The target is a DUF6455 domain-containing protein, possibly just one domain of it.

Target sequence: MMQTLGDMREHFLRVVKMSGACGVNLSAALDEGQIDAPEYADMVTRCRGCAQVGKCDKLLATRPVLPEAPAYCENRDEFAQLRDVQAV

Starting nanobody, numbered sequentially along its chain: QVQLQESGGGLEQAGDSLRLSCAASGLTFSLISLGWFRQAPGKEREFVAYISKYGGTTYYTNSVKGRFTISRDNAKNTVYLQMNSLKPEDTAVYYCARAISKKYVDLEEKYNYWGQGTQVTVSS

Predicted structure:
Amino acid sequence: MMQTLGDMREHFLRVVKMSGACGVNLSAALDEGQIDAPEYADMVTRCRGCAQVGKCDKLLATRPVLPEAPAYCENRDEFAQLRDVQAV
Amino acid sequence: QVQLQESGGGLEQAGDSLRLSCAASGLTFSLISLGWFRQAPGKEREFVAYISKYGGTTYYTNSVKGRFTISRDNAKNTVYLQMNSLKPEDTAVYYCARAISKKYVDLEEKYNYWGQGTQVTVSS
């Protein structure tokens, strides 16, 4: 069975918004070598496979700051790691 | 949040082998990169070896190349340092540390969590 991934641009924006809500600066992460471009692309691809887009969009529209990513977020562990790396 | 615990240190004779272990907890192990540093008495702590989170990239300081091998077992949340052909100059406290960058991995300021250290002593 072939999987259909969500729209790349929409999910790229969701990754940026969710990371920011969790206190993660993805631009700084790339610049400082905390992640590389393939890892960033993997984060977007995981997000494109998400079944909880409606919950994600509603949450981000109402909560600009989160203590952590929701449990359904496929990137929750990646955001937690980056938050920890950036909390110097 | 991240806890690193070294083990496997001890007293060895020159030419012998020893394997150090670094067990990690508190974060998803498959997402962390780790390095080994060592500090001999009266000296600054120096880089020994690094392994990336995917295990595909390793770096070694020149004095240990060909003798030491860093590896990881993600199922056991553990990184190993296999130390062969030990020399008295390898005598030091060995520290495991979590890397926060893929750049400049030989600089200790690129590591934000450190273990307590394990003593390795090599007699001639």
């Amino acid at each position: 069975m072939m999987q259909t991934l969500g729209d790349m641009r929409e999910h790229f924006l969701r990754v940026v918004k969710m990371s920011g809500a969790c206190g993660v600066n993805l631009s700084a992460a790339l610049d400082e070598g905390q992640i590389d471009a393939p890892e960033y692309a993997d984060m977007v691809t995981r997000c494109r496979g998400c079944a909880q887009v409606g919950k994600c969009d509603k949450l981000l529209a109402t909560r600009p700051v989160l203590p952590e990513a929701p449990a359904y977020c496929e990137n929750r562990d990646e955001f937690a790691q980056l938050r920890d790396v950036q909390a110097v | 949040q991240v806890q690193l615990q070294e083990s496997g240190g001890g007293l060895e004779q020159a030419g012998d082998s020893l394997r150090l272990s670094c067990a990690a907890s508190g974060l998803t192990f498959s997402l962390i990169s780790l390095g080994w540093f060592r500090q001999a008495p009266g000296k600054e702590r120096e880089f020994v070896a690094y392994i990336s989170k995917y295990g595909g990239t390793t770096y070694y300081t020149n004095s240990v190349k060909g003798r030491f091998t860093i590896s990881r077992d993600n199922a056991k949340n553990t990184v190993y340092l296999q130390m062969n052909s030990l020399k008295p100059e390898d005598t030091a406290v060995y520290y495991c540390a979590r890397a926060i960058s893929k750049k400049y991995v030989d600089l200790e300021e690129k590591y934000n969590y450190w273990g307590q250290g394990t003593q390795v002593t090599v007699s001639s």

All structures here, and the effects of each change, come from computational prediction rather than measurement.

## Design 1: K102R

With the starting nanobody as the template, K102R in CDR3 is predicted to weaken binding. K102 forms salt bridges with target D36 and E39 and a backbone-to-backbone hydrogen bond with target G33. Arginine keeps the positive charge, yet the variant cannot be placed reliably on the target. Charge alone evidently does not make a side chain suit this position.

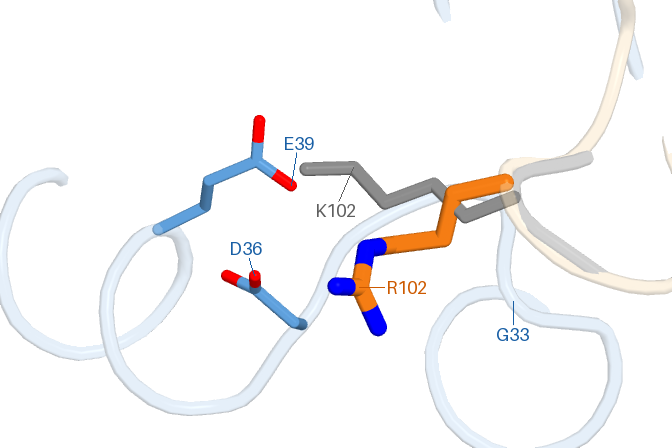
K102R beside target G33, D36 and E39, with the old side chain gray, the new one orange and target residues blue. Throughout, dashed lines are the polar contacts of just the one model drawn; the description keeps to bonds found in a majority of the models.

## Design 2: R98I

The modelled interface deteriorates with R98I, also in CDR3. R98 makes a salt bridge with D84 on a target helix, which the short, nonpolar isoleucine cannot do. No dependable pose emerges, but losing that charge pair is a plausible cause.

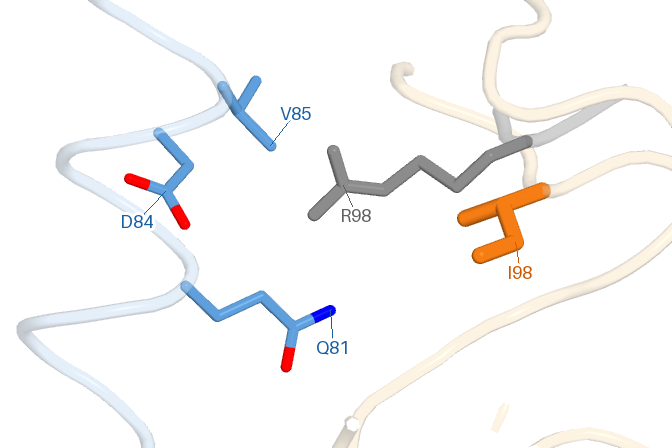
R98I near target Q81, D84 and V85.

## Design 3: I100V and K103N

Together, the CDR3 changes I100V and K103N are predicted to bind worse. I100 packs against target V85, while K103 rests on target G33 and hydrogen bonds to the backbone of target D31. Both replacements are shorter and might fall short of these partners, but the pose is uncertain and their effects cannot be separated.

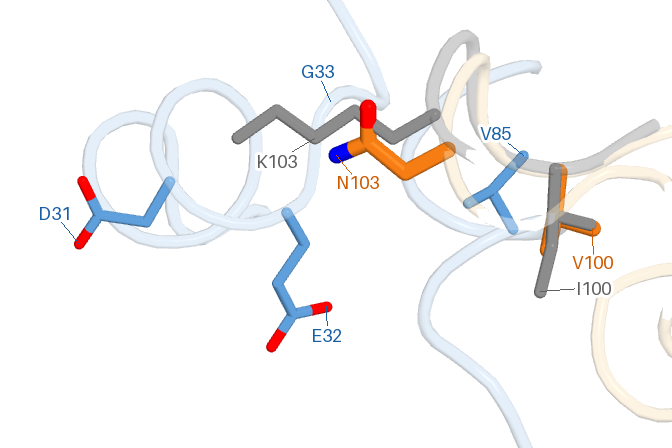
I100V and K103N with target D31, E32, G33 and V85.

## Design 4: I32S and K103P

Combining I32S in CDR1 with K103P is predicted to weaken binding. I32 only grazes target Q81. Proline removes the lysine side chain that lies near target D31 and G33, and it restricts the CDR3 backbone. The model settles on no clear arrangement, and either change could be responsible.

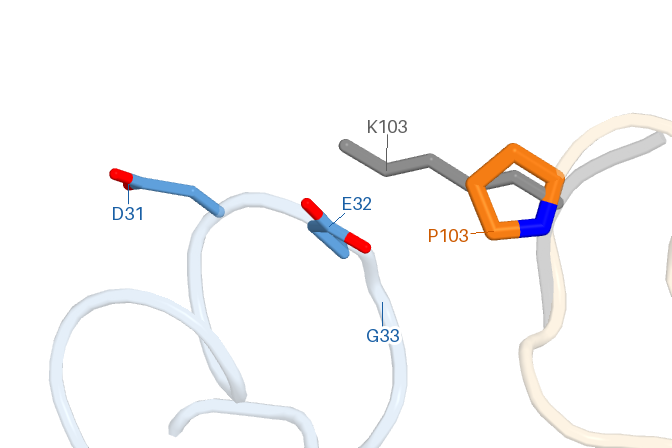
K103P laid onto the template's pose, near target D31, E32 and G33.

## Design 5: L31V and N112G

L31V in CDR1 and N112G in CDR3 make the modelled interface deteriorate. L31 lies against target D77 and E78, with its backbone hydrogen bonded to target Q81, whereas N112 merely brushes target D84 and V85. Valine has less reach than leucine, and glycine may loosen the loop, but without a reliable pose both explanations are tentative.

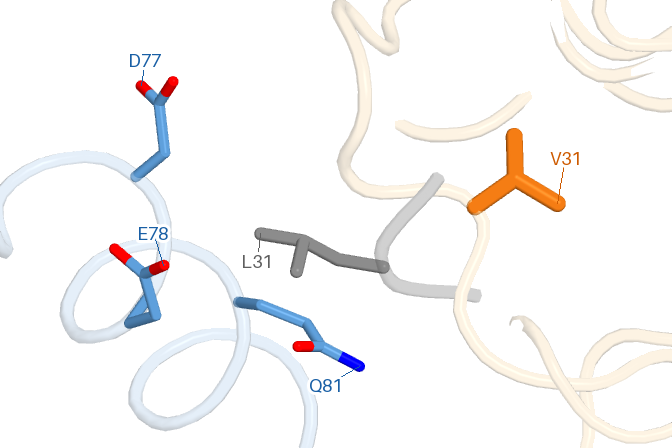
L31V laid onto the template's pose, beside target D77, E78 and Q81.

## Design 6: L31Y

On its own, L31Y is predicted to bind worse. It puts a large, rigid ring where leucine meets target D77 and E78, and the variant's position on the target becomes uncertain. This part of the helix may suit the particular size and shape of leucine.

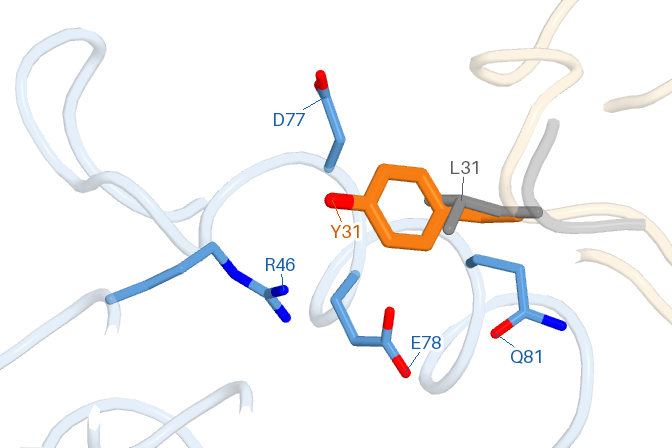
L31Y among target R46, D77, E78 and Q81.

## Design 7: K102N

K102N leaves predicted binding about the same. Asparagine gives up the salt bridges to target D36 and E39, but keeps the backbone hydrogen bond to target G33 and packs against that residue. Elsewhere, binder L31 loses its hydrogen bond to target Q81. The lysine's charge thus appears dispensable, perhaps because salt bridges exposed to water often contribute little. The template keeps K102.

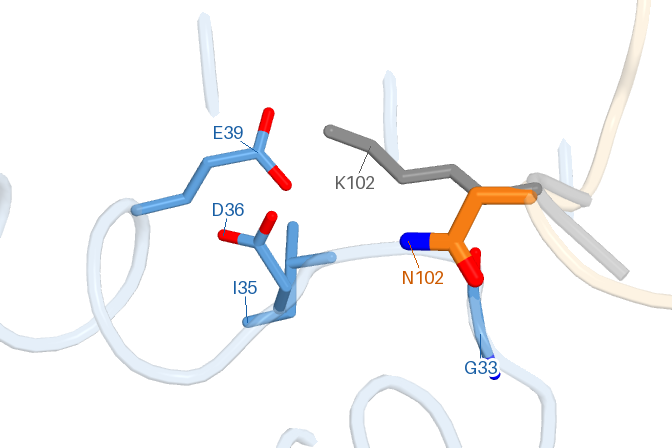
K102N beside target G33, I35, D36 and E39.

## Design 8: L27N

The CDR1 change L27N is predicted to weaken binding and yields no trustworthy pose. L27 makes only glancing contact with target D84, so the contacts do not explain the result. The leucine may help to hold CDR1 in shape.

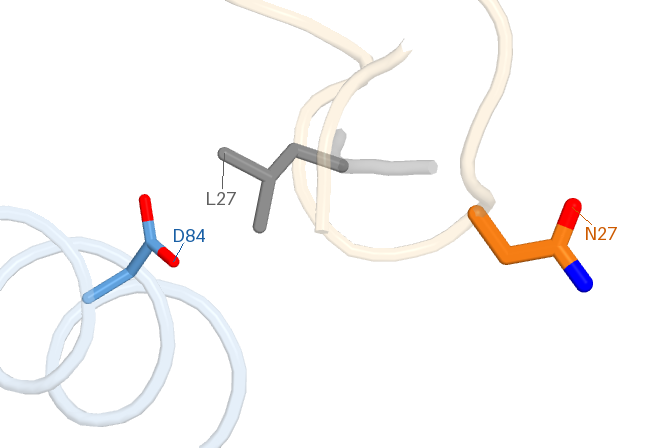
L27N laid onto the template's pose, near target D84.

## Design 9: K102Y

With K102Y, the modelled interface improves. Tyrosine gives up the lysine's salt bridges, retains the backbone hydrogen bond to target G33, and packs against both G33 and D36 in the target loop. Neighbouring binder S101 gains a hydrogen bond to the G33 backbone.

Glycine has no side chain, so it leaves the backbone open to a flat ring. Such a fit could explain why tyrosine helps where arginine and asparagine do not. This design becomes the template.

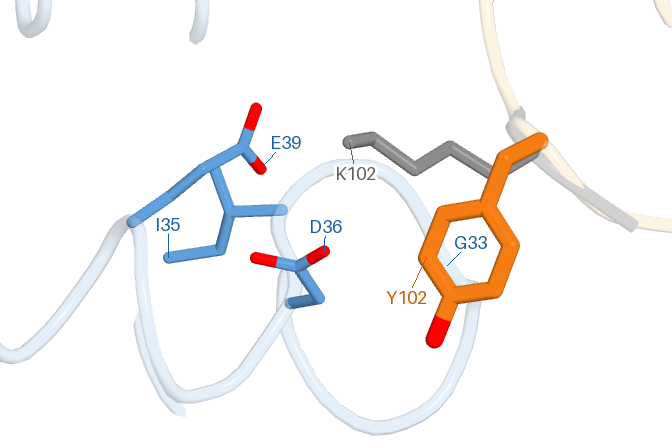
K102Y with target G33, I35, D36 and E39.

## Design 10: L31H

The new template is predicted to bind worse when it carries L31H. Leucine here packs against target D77, E78 and Q81, while the histidine variant has no well-defined pose. As with tyrosine at this position, a polar ring seems a poor substitute for a branched aliphatic side chain.

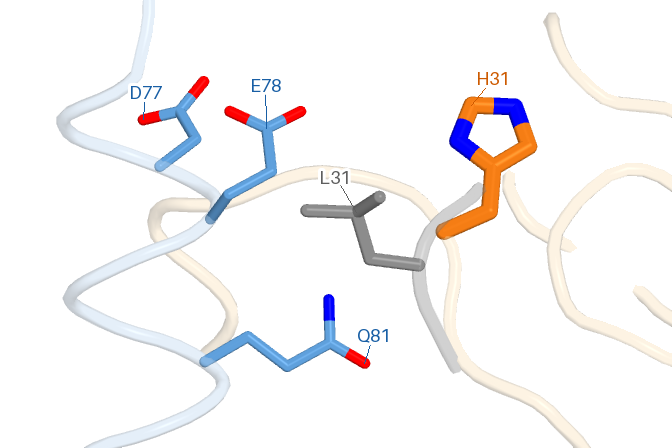
L31H beside target D77, E78 and Q81.

## Design 11: K53R

In CDR2, K53R is predicted to strengthen binding. Lysine forms a salt bridge with target E39. Arginine keeps it, packs against E39 and also pairs with target E78, probably because its broad guanidinium group can span both carboxylates.

Binder Y54 gains a hydrogen bond to target D42, while binder L31 loses its packing and backbone hydrogen bond with target Q81, so those contacts appear expendable. K53R joins K102Y in the template.

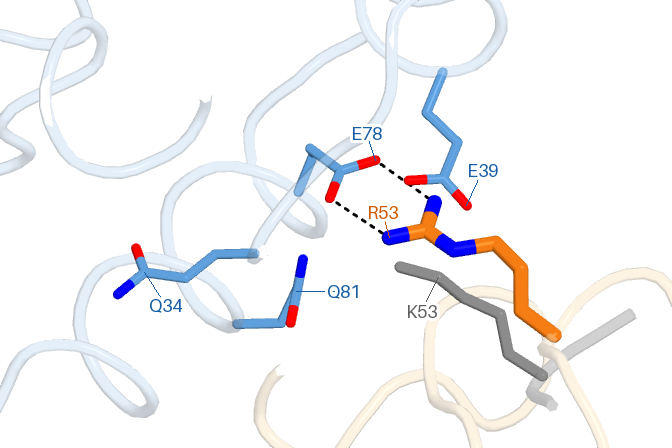
K53R among target Q34, E39, E78 and Q81.

## Design 12: S52R and Y54R

The CDR2 pair S52R and Y54R is predicted to strengthen binding greatly. S52 has no lasting contact with the target, whereas R52 forms salt bridges with target D36 and E39, the acids left by K102.

Y54 packs on target E39 and hydrogen bonds to target D42. R54 loses both interactions and brings a positive charge close to target R46, and binder L31 no longer packs on target E78. The contacts point to R52 as the source of the gain, although this design alone cannot establish that. Both changes enter the template.

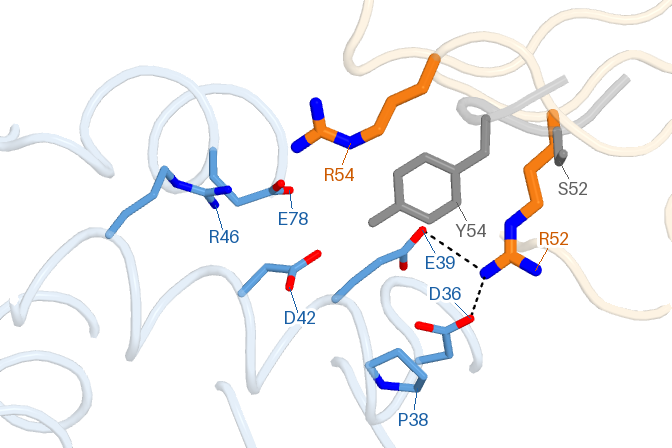
S52R and Y54R with target D36, E39, D42 and R46.

## Design 13: Y102M and Y113E

When CDR3 receives Y102M and Y113E, the modelled interface deteriorates. Methionine keeps the backbone bond to target G33 and the packing on target I35 and D36, but no longer packs on G33. Y113 packs against and hydrogen bonds to target D84, whereas E113 sets a negative charge beside it.

Hydrogen bonds from binder R98 to target Q81 and binder S101 to target G33 also disappear. New contacts from binder Q1 to target D84 and binder L31 to target Q81 do not make up the difference. Charge repulsion and poorer loop packing could each contribute.

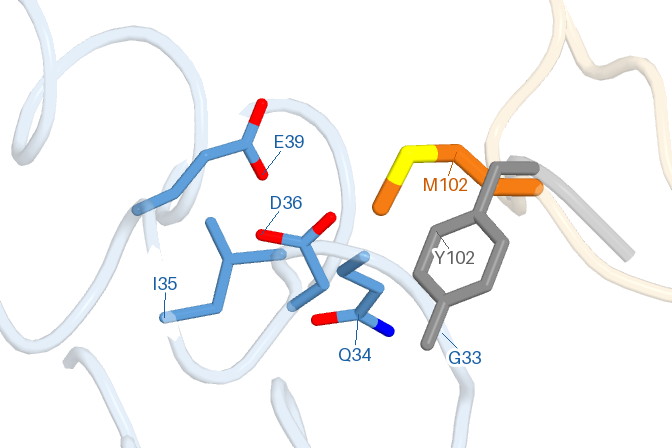
Y102M beside target G33, I35 and D36.

## Design 14: L31P and R53I

The design with L31P and R53I is predicted to bind far worse, and its placement on the target is unresolved. Isoleucine cannot form the salt bridges that R53 makes with target E39 and E78. Proline replaces the leucine resting on target D77 and may distort CDR1. How the loss divides between them is unknown.

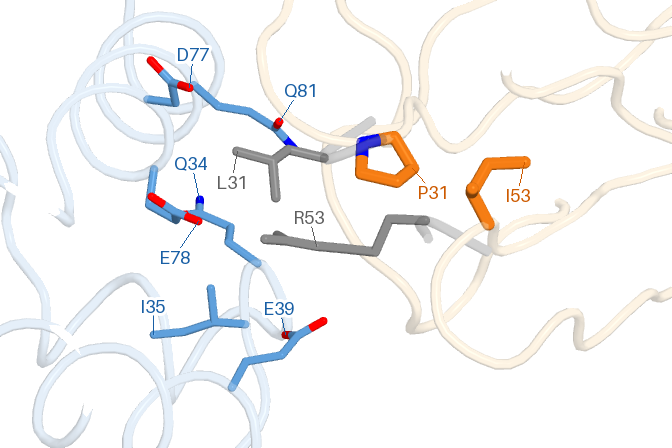
L31P and R53I with target E39, D77, E78 and Q81.

## Design 15: R54Y

Restoring tyrosine with R54Y makes little difference to predicted binding. The positive charge near target R46 is gone, and the ring only skims target E39 and E78. This variant differs from design 11 by S52R alone, so it attributes the large gain in design 12 to R52. The template retains R54.

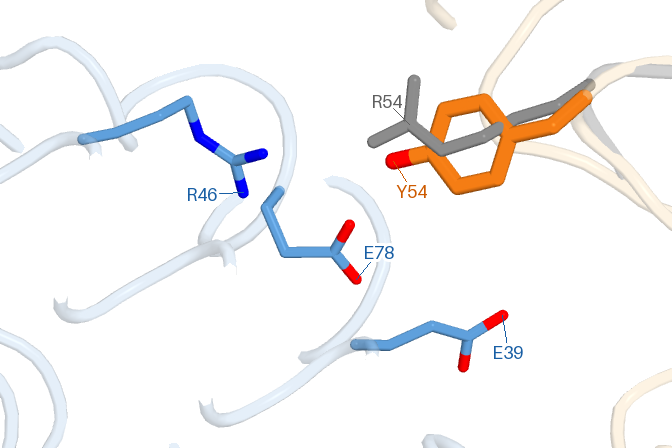
R54Y near target E39, R46 and E78.

## Design 16: R54K

The modelled interface is essentially unchanged by R54K. Lysine, like arginine, sits close to the like charge of target R46, and binder L31 regains its packing on target E78. With tyrosine, arginine and lysine faring alike, position 54 seems to contribute little, and the template stays as it is.

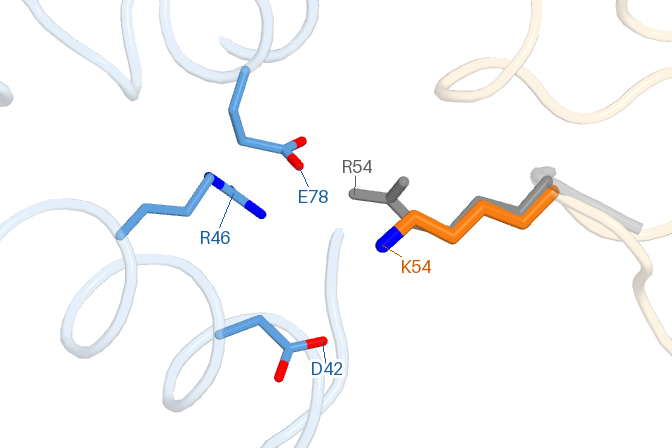
R54K near target D42, R46 and E78.

## Design 17: R53N

R53N is predicted to weaken binding. The short, neutral asparagine only just reaches target E39, and the salt bridges to target E39 and E78 are lost. Added packing by binder L31 on target E78 and binder R54 on target P38 and E39 does not compensate. Together with the lysine result, this suggests that position 53 needs both charge and reach.

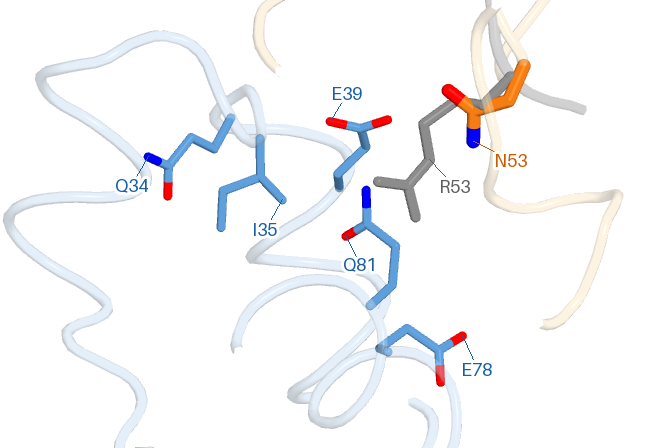
R53N with target E39, E78 and Q81.

## Design 18: S101D

With S101D in CDR3, the modelled interface deteriorates sharply. S101 hydrogen bonds to the backbone of target E32 and G33, while aspartate hardly meets either residue. A serine hydroxyl can donate a hydrogen bond to a backbone carbonyl, but a carboxylate cannot, and its charge is probably unwelcome beside this acidic stretch.

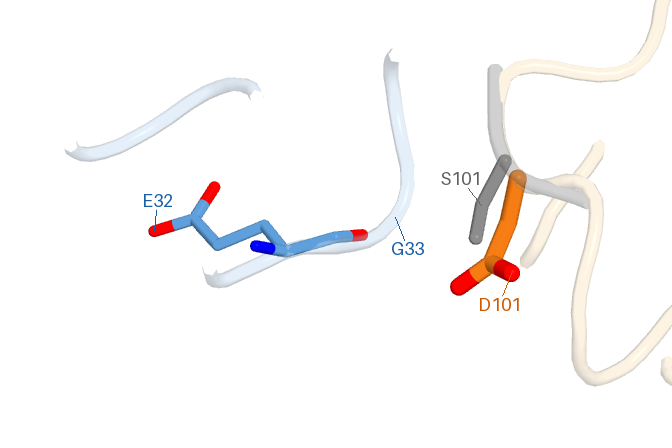
S101D beside target E32 and G33.

## What the predictions favor

The best design overall is design 12, which carries S52R, K53R, Y54R and K102Y. It has a confidently modelled interface and is predicted to bind far better than the starting nanobody.

Final sequence: QVQLQESGGGLEQAGDSLRLSCAASGLTFSLISLGWFRQAPGKEREFVAYIRRRGGTTYYTNSVKGRFTISRDNAKNTVYLQMNSLKPEDTAVYYCARAISYKYVDLEEKYNYWGQGTQVTVSS

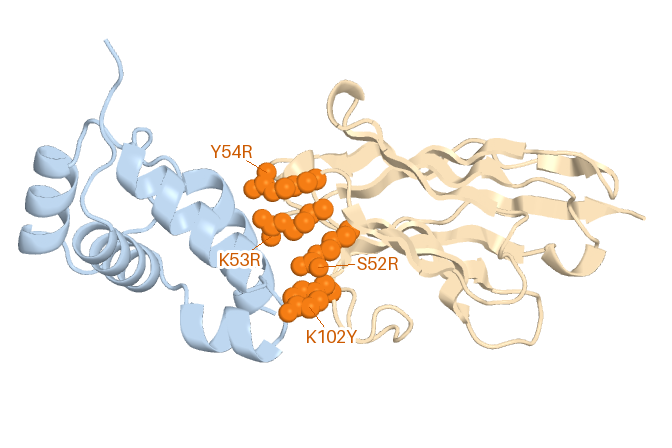
The final complex, with the target pale blue, the binder pale orange and side chains that differ from the start as orange spheres.

The predictions favor long, positively charged side chains where they can reach the target's acids. Binder R52 pairs with target D36 and E39, R53 with target E39 and E78, and R98 with target D84. Extra charge is not always useful, since position 54 fares the same with or without it.

Along the target's E32 to D36 stretch, the predictions favor backbone hydrogen bonds and close packing, supplied by a small donor at binder position 101 and tyrosine at 102. On the target helix running from D77 to V85, they favor keeping leucine at binder positions 27 and 31. Binder I100 on target V85, Y113 on target D84 and K103 on target G33 also look worth keeping, although they are only ever changed alongside another residue.

The changes to avoid are neutral replacements for R53 or R98, polar rings at position 31, asparagine at 27 and arginine at 102. The predictions also disfavor negative charge facing this acidic surface, clearly at binder position 101 and possibly at 113.